# Side-chain swaps in a nanobody against a ribonuclease regulator B domain protein

A phenylalanine on a target loop is the landmark of this site, with nanobody side chains gathered around its ring. Beside it lie strands rich in acidic and amide residues, a glycine-rich stretch and one face of a helix. The target is a regulator of ribonuclease activity B domain-containing protein from Sphingomonadales.

Target sequence: MSGPIDPAHLAEEWAIDDEILQNMAAGGDLSHVVREINVQFVGAVADLNKLKNDAAKWGFRSALVSNEDDEWVIELQIDLDTKRETIRELTRKCLEIESEYDIDHDGWGCFACNENGEISDENPA

Starting nanobody: QLQLVESGGGLVQAGGSMRLSCAASRNIKHLLVGWHRQAPGKQRELVAKILREETSYADSVKGRFTISRDNTKNTVYLQMNSLKVEDTAVYYCAAVVPKERTDYWGQGTQVTVSS

Computed backbone of the complex, before any changes:
Amino acid sequence: MSGPIDPAHLAEEWAIDDEILQNMAAGGDLSHVVREINVQFVGAVADLNKLKNDAAKWGFRSALVSNEDDEWVIELQIDLDTKRETIRELTRKCLEIESEYDIDHDGWGCFACNENGEISDENPA
Amino acid sequence: QLQLVESGGGLVQAGGSMRLSCAASRNIKHLLVGWHRQAPGKQRELVAKILREETSYADSVKGRFTISRDNTKNTVYLQMNSLKVEDTAVYYCAAVVPKERTDYWGQGTQVTVSS
């Protein structure tokens, strides 16, 4: 991909992703199972609304812009598995979105899944 | 740091009803929140989840359980109707916080359904 993505920044984000996925697997996550992943960005409301209008182009099935504690946030949903390559591509896409809309990626999250659906064993009690 | 505290559990007869509460230490209206349960000898399982106005439920509880929220109290509820013995479990509230790349859990509340 020839784009404005800083390779060092991408590598840092991928390292964080690897840690998260390792913790999910330790908590019982089966990475081949498709689940809802929640993605967030923050930025100017006008820029977030541009992303909202384009959300389907990027593969998101829903998007909501809101103000939370004087910070504008977009919340996006996409159905993906948690295989390492899948999540690495998601993060790469999020950094492309940052550049395209001049906004900041603010993380992703989901519940862990077993063969029967979503579970919460990432941090067993 | 987010703290979650469950309450409302206890002993109930089969066919009865119970309402669980999950009180949060700060605003959670924009977060994915789930009620989970763990019966003895079983894996923890998601029972219901809510994100804004969207809810979903495990097949085993559809039509009997309702998740809802009161954003003025930073509280998420689980209304449980037509309870069965197999609903006996410790019930946990959890919230996913994408910004912190983690989720937060309460300590759990026991629900015991007697026949």
């Amino acid at each position: 991909m020839s784009g404005p993505i800083d390779p060092a920044h991408l590598a840092e984000e991928w390292a964080i992703d690897d840690e998260i996925l390792q913790n999910m697997a330790a908590g019982g996550d089966l990475s081949h199972v498709v689940r809802e992943i929640n993605v967030q960005f923050v930025g100017a409301v006008a820029d977030l609304n541009k992303l909202k209008n384009d959300a389907a182009k990027w593969g998101f099935r829903s998007a909501l812009v809101s103000n939370e504690d004087d910070e504008w946030v977009i919340e996006l949903q996409i159905d993906l598995d948690t295989k390492r390559e899948t999540i690495r591509e998601l993060t790469r896409k999020c950094l492309e979105i940052e550049s395209e809309y001049d906004i900041d990626h603010d993380g992703w999250g989901c519940f862990a899944c077993n063969e029967n659906g979503e579970i919460s064993d990432e941090n067993p009690a | 740091q987010l703290q979650l505290v469950e309450s409302g559990g206890g002993l109930v007869q089969a066919g009865g009803s119970m309402r669980l509460s999950c009180a949060a230490s700060r605003n959670i209206k924009h977060l994915l929140v789930g009620w989970h349960r763990q019966a003895p000898g079983k894996q923890r399982e998601l029972v219901a989840k809510i994100l804004r106005e969207e809810t979903s439920y495990a097949d085993s509880v559809k039509g009997r359980f309702t998740i809802s929220r009161d954003n003025t109290k930073n509280t998420v509820y689980l209304q449980m109707n037509s309870l069965k013995v197999e609903d006996t479990a410790v019930y946990y509230c959890a919230a996913v916080v994408p910004k912190e790349r983690t989720d937060y859990w309460g300590q759990g509340t026991q629900v015991t359904v007697s026949s």

Every structure and effect described here comes from computational prediction, and none is measured. Numbering is sequential along each chain and follows no antibody scheme. Each candidate is built on the template, the best design so far, and compared with it. Target residues are labelled as such, and all others belong to the binder.

## Val33 to Phe, Pro98 to Lys and Lys99 to Arg

This candidate's affinity is estimated to be far lower than the template's. In the template, CDR1's Val33 grazes target Phe111. In CDR3, Pro98 rests on target Gln40, Gly107 and Trp108, and Lys99 forms a salt bridge with target Glu71. The candidate cannot be placed reliably, so its contacts cannot show which swap is responsible.

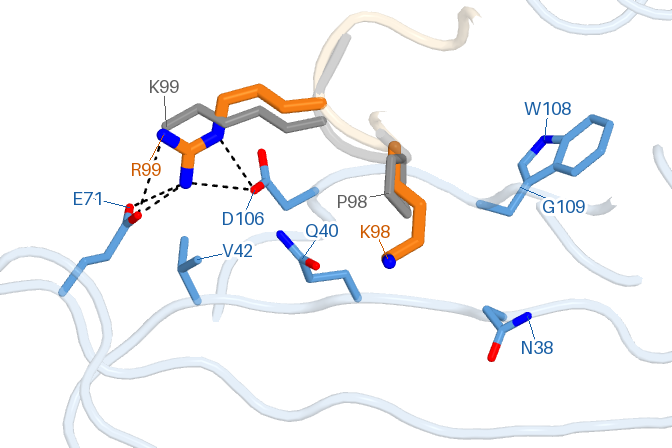
Pro98 to Lys and Lys99 to Arg near target Gln40, Glu71 and Trp108, with old side chains gray, new ones orange and target residues blue. Only one of the repeated predictions is pictured each time, with dashes for its possible hydrogen bonds; the text counts only contacts that most of the models share.

## Asn27 to Lys, His30 to Arg and Arg101 to Thr

The model says these swaps greatly weaken the interface. The template's Asn27 and His30 meet target Glu68, while CDR3's Arg101 pairs with target Glu13 and lies against target Ile16, Ile20 and Gly107. No dependable pose emerges. Threonine lacks arginine's reach and charge, but its effect cannot be separated from the CDR1 changes.

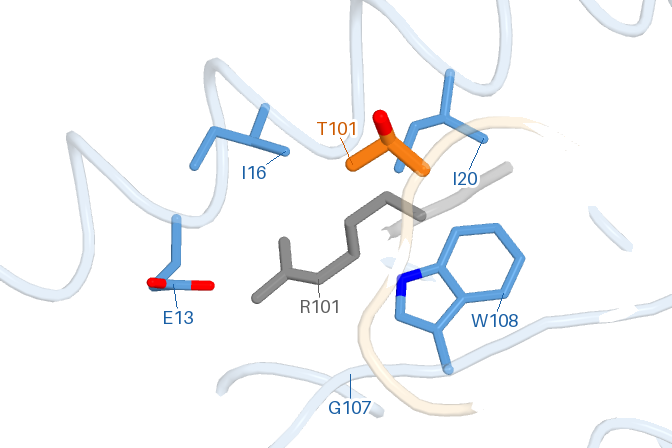
Arg101 to Thr, overlaid on the template's pose, with target Glu13, Ile16 and Ile20.

## Leu51 to Arg, Val96 to Leu and Pro98 to Val

The predicted outcome is a large gain of affinity. In CDR2, Leu51 simply leans on target Gln77. Arginine keeps that contact, adds a hydrogen bond to it and forms a salt bridge with target Glu36, though it also approaches the positive target Arg61.

In CDR3, Val96 touches target Gly109 and Phe111, whereas the longer leucine spans target Asn38, Gly109 and Cys110. Val98 keeps proline's partners. Hydrogen bonds from Asn27 to target Glu68 and between the backbones of Lys99 and target Asp106 disappear. Better charge pairing and a closer fit plausibly outweigh those losses, although no swap can take sole credit. All three enter the template.

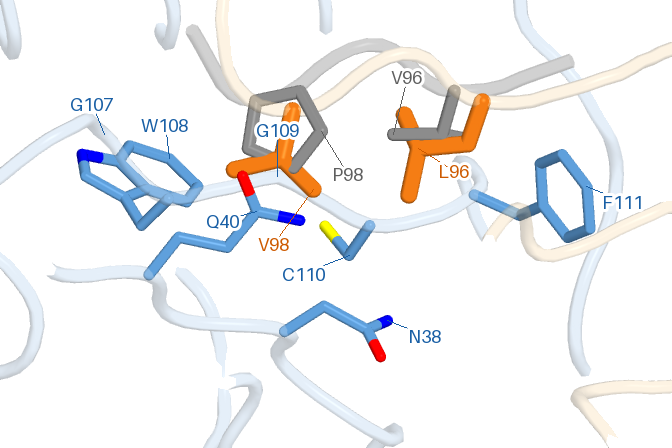
Val96 to Leu and Pro98 to Val with target Asn38, Gln40 and Gly107 through Phe111.

## Lys49 to Asn

By the model's reckoning, the Lys49 to Asn candidate is a weaker binder than the template. This CDR2 lysine bridges target Glu36 and Glu118, while the short, neutral asparagine settles against target Phe111. Nearby, Arg51 gains a hydrogen bond to target Asn38 as Leu96 loses touch with it. The missing salt bridges are the likely cost, and lysine stays.

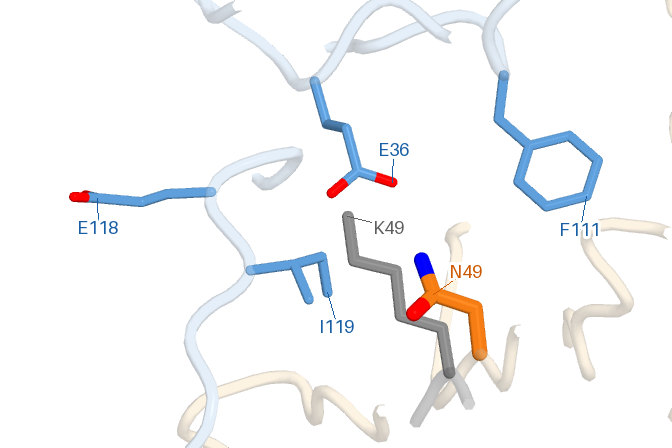
Lys49 to Asn with target Glu36, Phe111 and Glu118.

## Arg52 to Gly, Leu96 to Val and Lys99 to Arg

The binder bearing these swaps is expected to engage the target less tightly than the template does. CDR2's Arg52 lies on target Leu64, hydrogen-bonds to target Ser66 and pairs with target Glu68 and Glu75. Glycine keeps none of this. Val96 trades target Asn38 and Cys110 for target Phe111.

Arg99 adds a salt bridge to target Asp106, and framework Gln43 gains a hydrogen bond to target Asn114, but these apparently fall short of compensating. The candidate is set aside.

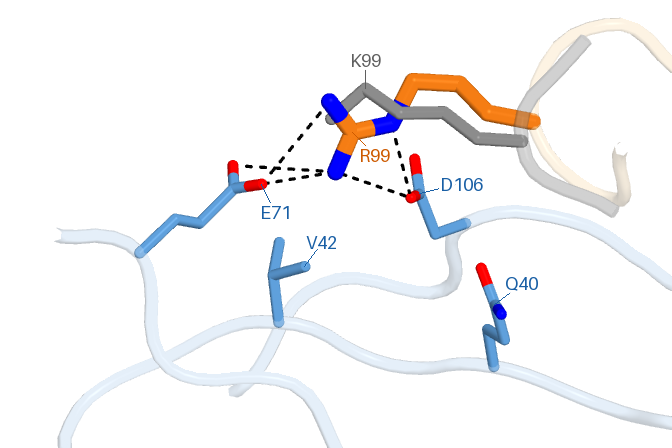
Lys99 to Arg with target Gln40, Val42, Glu71 and Asp106.

## Asp103 to Asn

With Asp103 to Asn, predicted binding stays about level. The CDR3 aspartate sits near another negative charge, target Asp121. Asparagine hydrogen-bonds to that residue and to the backbone of target Cys110, and touches target Phe111. These favorable-looking contacts do not explain the flat result. The template keeps aspartate.

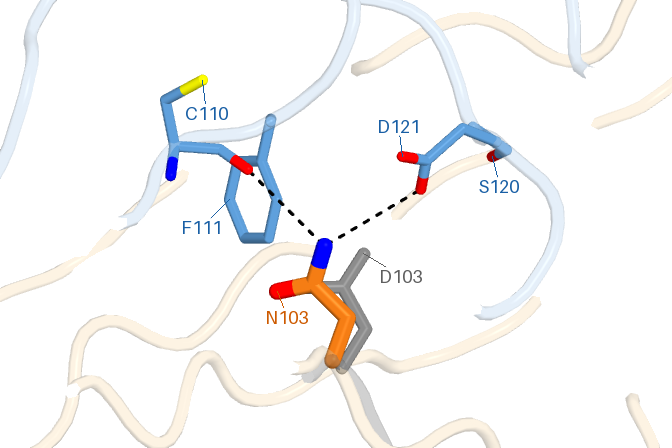
Asp103 to Asn with target Cys110, Phe111 and Asp121.

## Val98 to Ser

The Val98 to Ser candidate's affinity is estimated to be far below the template's. Serine still meets target Gln40 and Trp108 but loses target Gly107. Glycine leaves a strand's backbone open to close packing, and valine's methyl groups probably cover that surface better than a small polar side chain can.

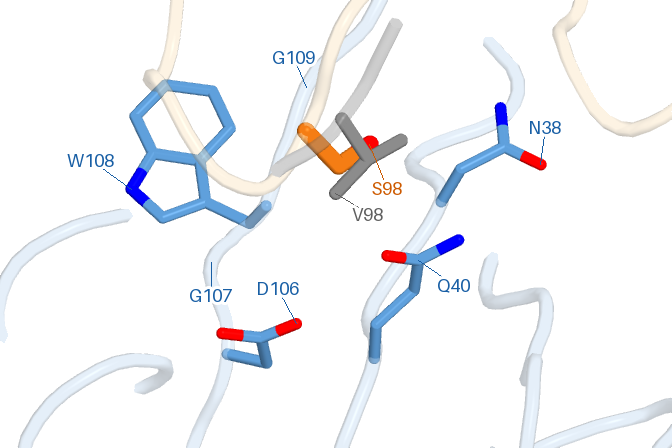
Val98 to Ser with target Gln40, Gly107 and Trp108.

## Arg51 to Tyr, Arg52 to Asp and Ala94 to Val

According to the model, this combination weakens the interface severely. The arginines' salt bridges to target Glu36, Glu68 and Glu75 vanish. Tyr51 rests on target Leu64 and Glu75, and Asp52 retains only target Leu64. Residue 94 skims target Phe111 either way. Turning a positive patch negative opposite acidic strands is the likeliest cause, though it is not tested separately.

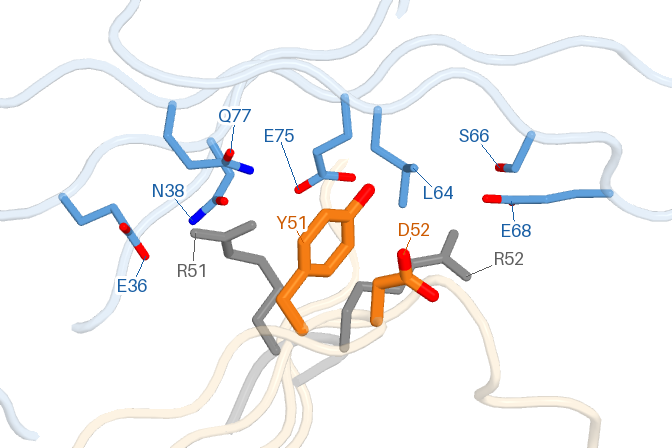
Arg51 to Tyr and Arg52 to Asp with target Glu36, Leu64, Glu68 and Glu75.

## Arg51 to Tyr, Val98 to Met and Arg101 to Ile

For these swaps, the prediction is a large loss of affinity. They remove the charges paired with target Glu36 and Glu13 and lengthen the side chain that sits over target Gly107. The candidate's placement is uncertain, so the loss cannot be divided among them.

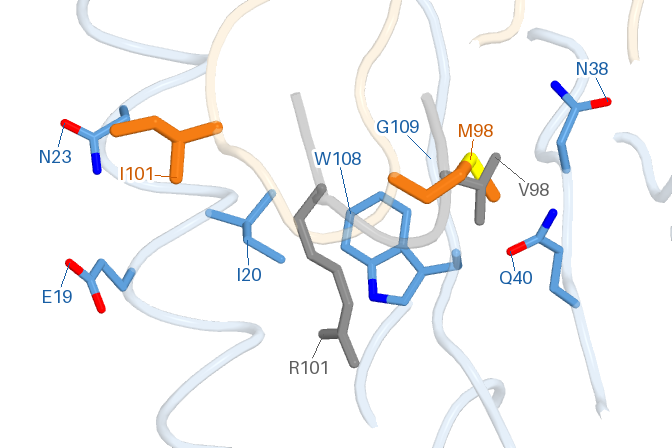
Val98 to Met and Arg101 to Ile with target Glu19, Ile20, Gln40 and Trp108.

## Lys99 to Arg

The model rates the Lys99 to Arg candidate a stronger binder than the template. Lysine pairs with target Glu71 and merely rests against target Asp106. Arginine keeps both contacts and also forms a salt bridge with the aspartate, probably because its broad guanidinium group can serve both acids. This suggests that the earlier candidates carrying Arg99 suffer from their other swaps. Arg99 joins the template.

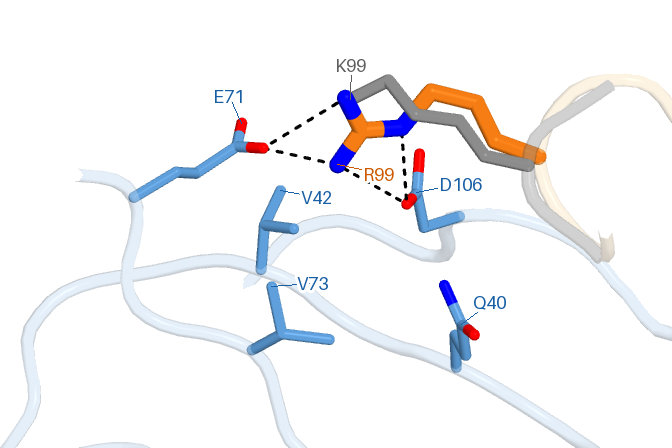
Lys99 to Arg with target Glu71, Val73 and Asp106.

## His30 to Val, Arg51 to Leu and Arg99 to Lys

This binder is predicted to hold the target far less tightly than the template does. Val30 preserves histidine's contact with target Glu68. Leu51, however, gives up the salt bridge to target Glu36 and only brushes target Gln77, while Lys99 touches target Asp106 without forming any salt bridge here. Arg101 also leaves target Gly107. Lost charge pairing at 51 and 99 plausibly contributes to the drop.

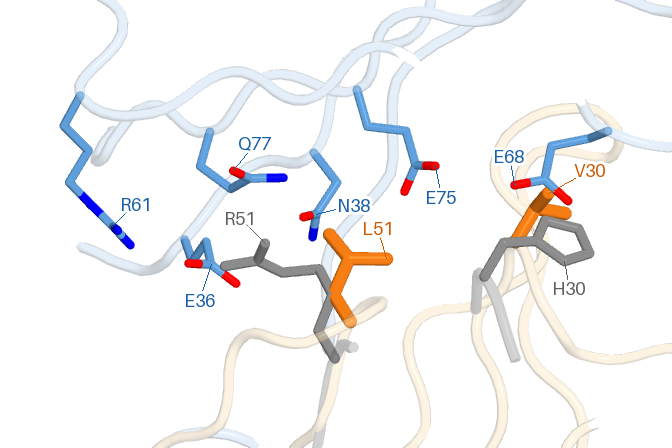
Arg51 to Leu and His30 to Val with target Glu36, Glu68 and Gln77.

## Leu32 to Lys, Arg52 to Leu and Arg99 to Leu

Computed binding falls steeply with these swaps. They put a charge where CDR1's Leu32 meets target Phe111, and remove the charges that reach target Glu68, Glu75, Glu71 and Asp106. Any of these changes could hurt, and there is no trustworthy pose to distinguish them.

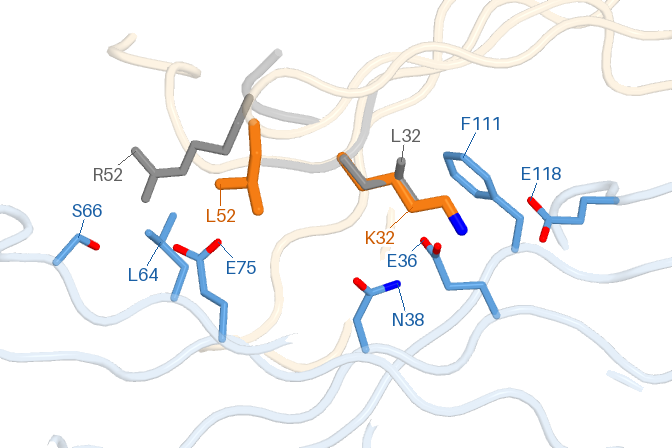
Arg52 to Leu and Leu32 to Lys, overlaid on the template's pose, with target Leu64, Glu75 and Phe111.

## Leu96 to Thr

Estimated affinity for the Leu96 to Thr candidate is much lower than the template's. Threonine retains target Gly109 but loses target Asn38 and Cys110. Arg51 gains a hydrogen bond to target Asn38 and clears target Arg61, without rescuing the result. The similarly sized valine also misses those leucine contacts yet appears in a candidate with a milder loss, so threonine's polarity may matter as well as its short reach.

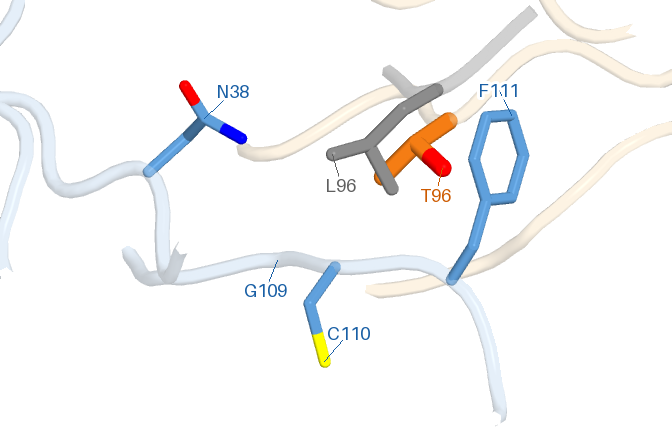
Leu96 to Thr with target Asn38, Gly109 and Cys110.

## Ala94 to Tyr, Val98 to Gln and Asp103 to His

The model finds that these swaps weaken the interface sharply. In the template, Ala94 abuts target Phe111, Val98 covers target Gly107, and Asp103 makes only glancing contacts. Crowding at 94 or polarity at 98 could be responsible, but both remain conjecture because the candidate has no reliable pose.

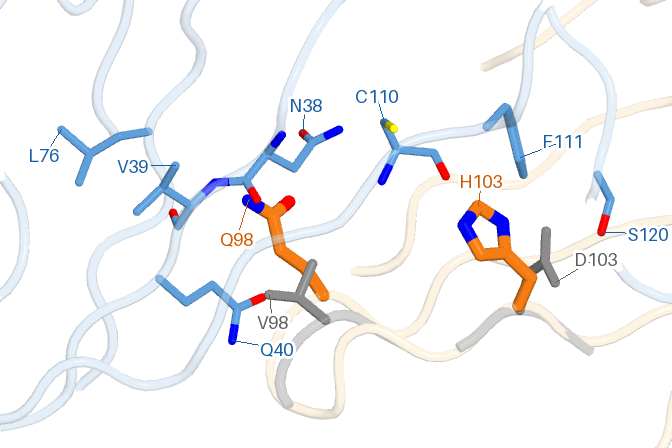
Val98 to Gln and Asp103 to His, overlaid on the template's pose, with target Asn38, Gln40 and Phe111.

## Arg51 to Leu, Arg101 to Phe and Thr102 to Tyr

The predicted result for this set is a large loss of affinity. Thr102 has no lasting partner on the target, whereas the arginines pair with target Glu36 and Glu13, which leucine and phenylalanine cannot do. That is a plausible cause, but the modelled complex is too uncertain to show what the new side chains touch.

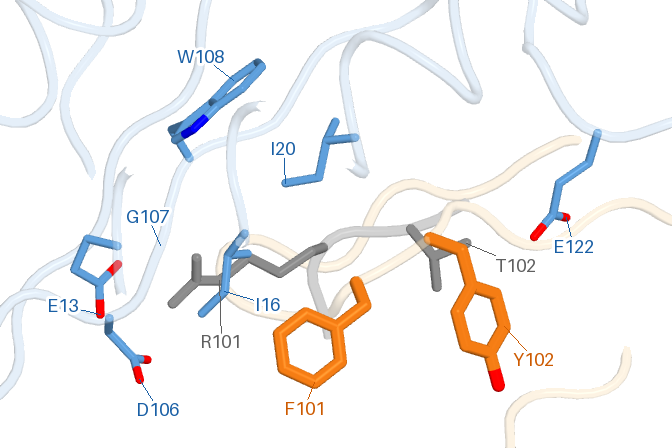
Arg101 to Phe and Thr102 to Tyr, overlaid on the template's pose, with target Glu13, Ile16 and Ile20.

## Ala94 to Val

By the model's reckoning, the Ala94 to Val candidate is about as good a binder as the template. Alanine sits against target Phe111, while valine only skims target Phe111 and Ser120, and Arg101 slips off target Ile16. The extra bulk seems tolerated without adding useful packing, so alanine stays.

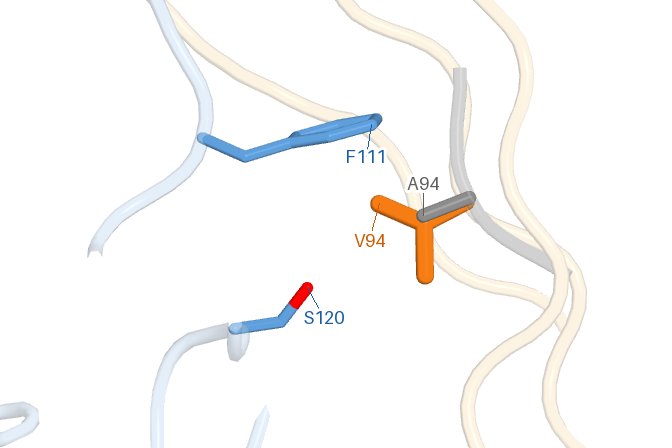
Ala94 to Val with target Phe111 and Ser120.

## Leu32 to Asp

The binder bearing Leu32 to Asp is expected to engage the target less tightly than the template does. Aspartate keeps leucine's contact with target Phe111 and adds a hydrogen bond to target Asn38, but brings a negative charge close to target Glu36. Lys49 loses its salt bridge to target Glu118, although Arg51 gains one to target Glu75. Repulsion and a poorer match to the aromatic ring probably outweigh the gains.

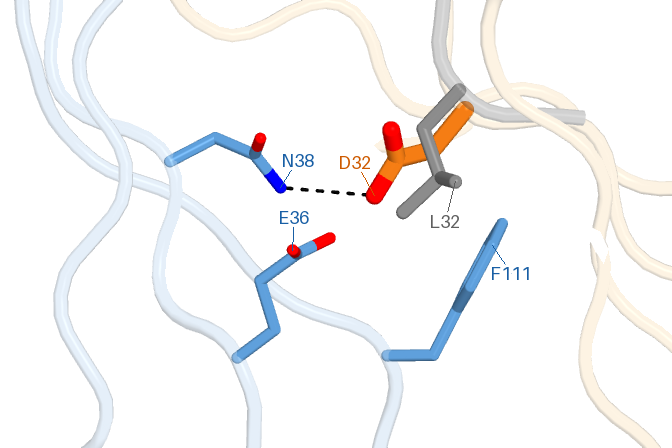
Leu32 to Asp with target Glu36, Asn38 and Phe111.

## Arg101 to Ile

With Arg101 to Ile, predicted binding drops a long way. Arginine's tip pairs with target Glu13, and the residue lies along target Ile16, Ile20 and Gly107. Isoleucine touches only target Glu19, and Arg99 loses its salt bridge to target Glu71. Hydrophobic character alone seems insufficient at this helix, which appears to reward length and positive charge together. Arginine stays.

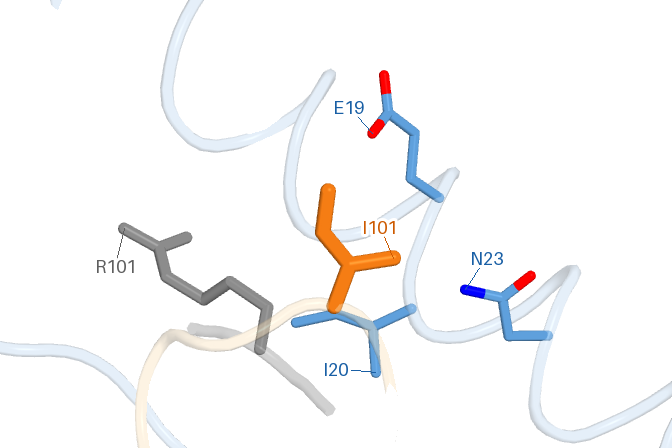
Arg101 to Ile, with the template overlaid on the candidate's pose, near target Glu19, Ile20 and Asn23.

## Leu51 to Arg, Val96 to Leu, Pro98 to Val and Lys99 to Arg together

The best design overall carries these four swaps and is predicted to bind far more strongly than the starting nanobody, with a confidently modelled interface.

Final sequence: QLQLVESGGGLVQAGGSMRLSCAASRNIKHLLVGWHRQAPGKQRELVAKIRREETSYADSVKGRFTISRDNTKNTVYLQMNSLKVEDTAVYYCAALVVRERTDYWGQGTQVTVSS

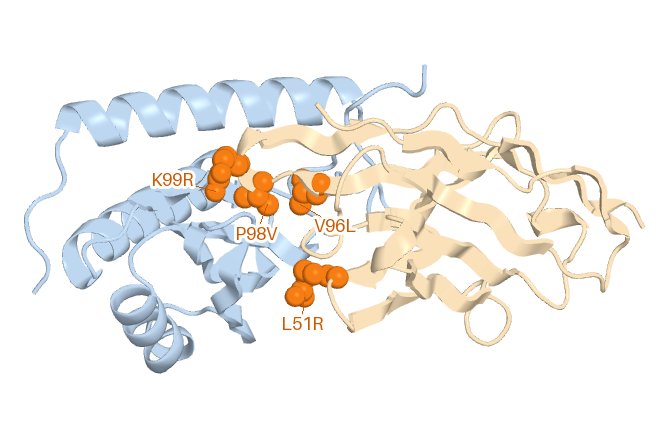
The whole final complex, with the target pale blue, the binder pale orange and the side chains that differ from the start as orange spheres.

## What this target wants from a binder

The predictions favor an aliphatic center bordered by long, positive side chains. Leu96 and Val98 cover the target's Gly107 to Cys110 stretch, and a small polar replacement at either position is very costly. Larger residues at 98 appear only in losing combinations, so the case against them is less direct.

Around that center, single swaps support Arg101 at target Glu13 and its helix, Arg99 between target Glu71 and Asp106, and Lys49 between target Glu36 and Glu118. Arg51 and Arg52 also suit the acidic strands, though their evidence comes only from combined swaps.

Target Phe111 is surrounded by Leu32, Ala94 and the unvaried framework residues His36 and Leu46. Nearby, valine at 94 or asparagine at 103 is tolerated without predicted benefit. The predictions argue against placing an acid at 32, making 96 or 98 polar, or exchanging the bordering positive charges for neutral side chains.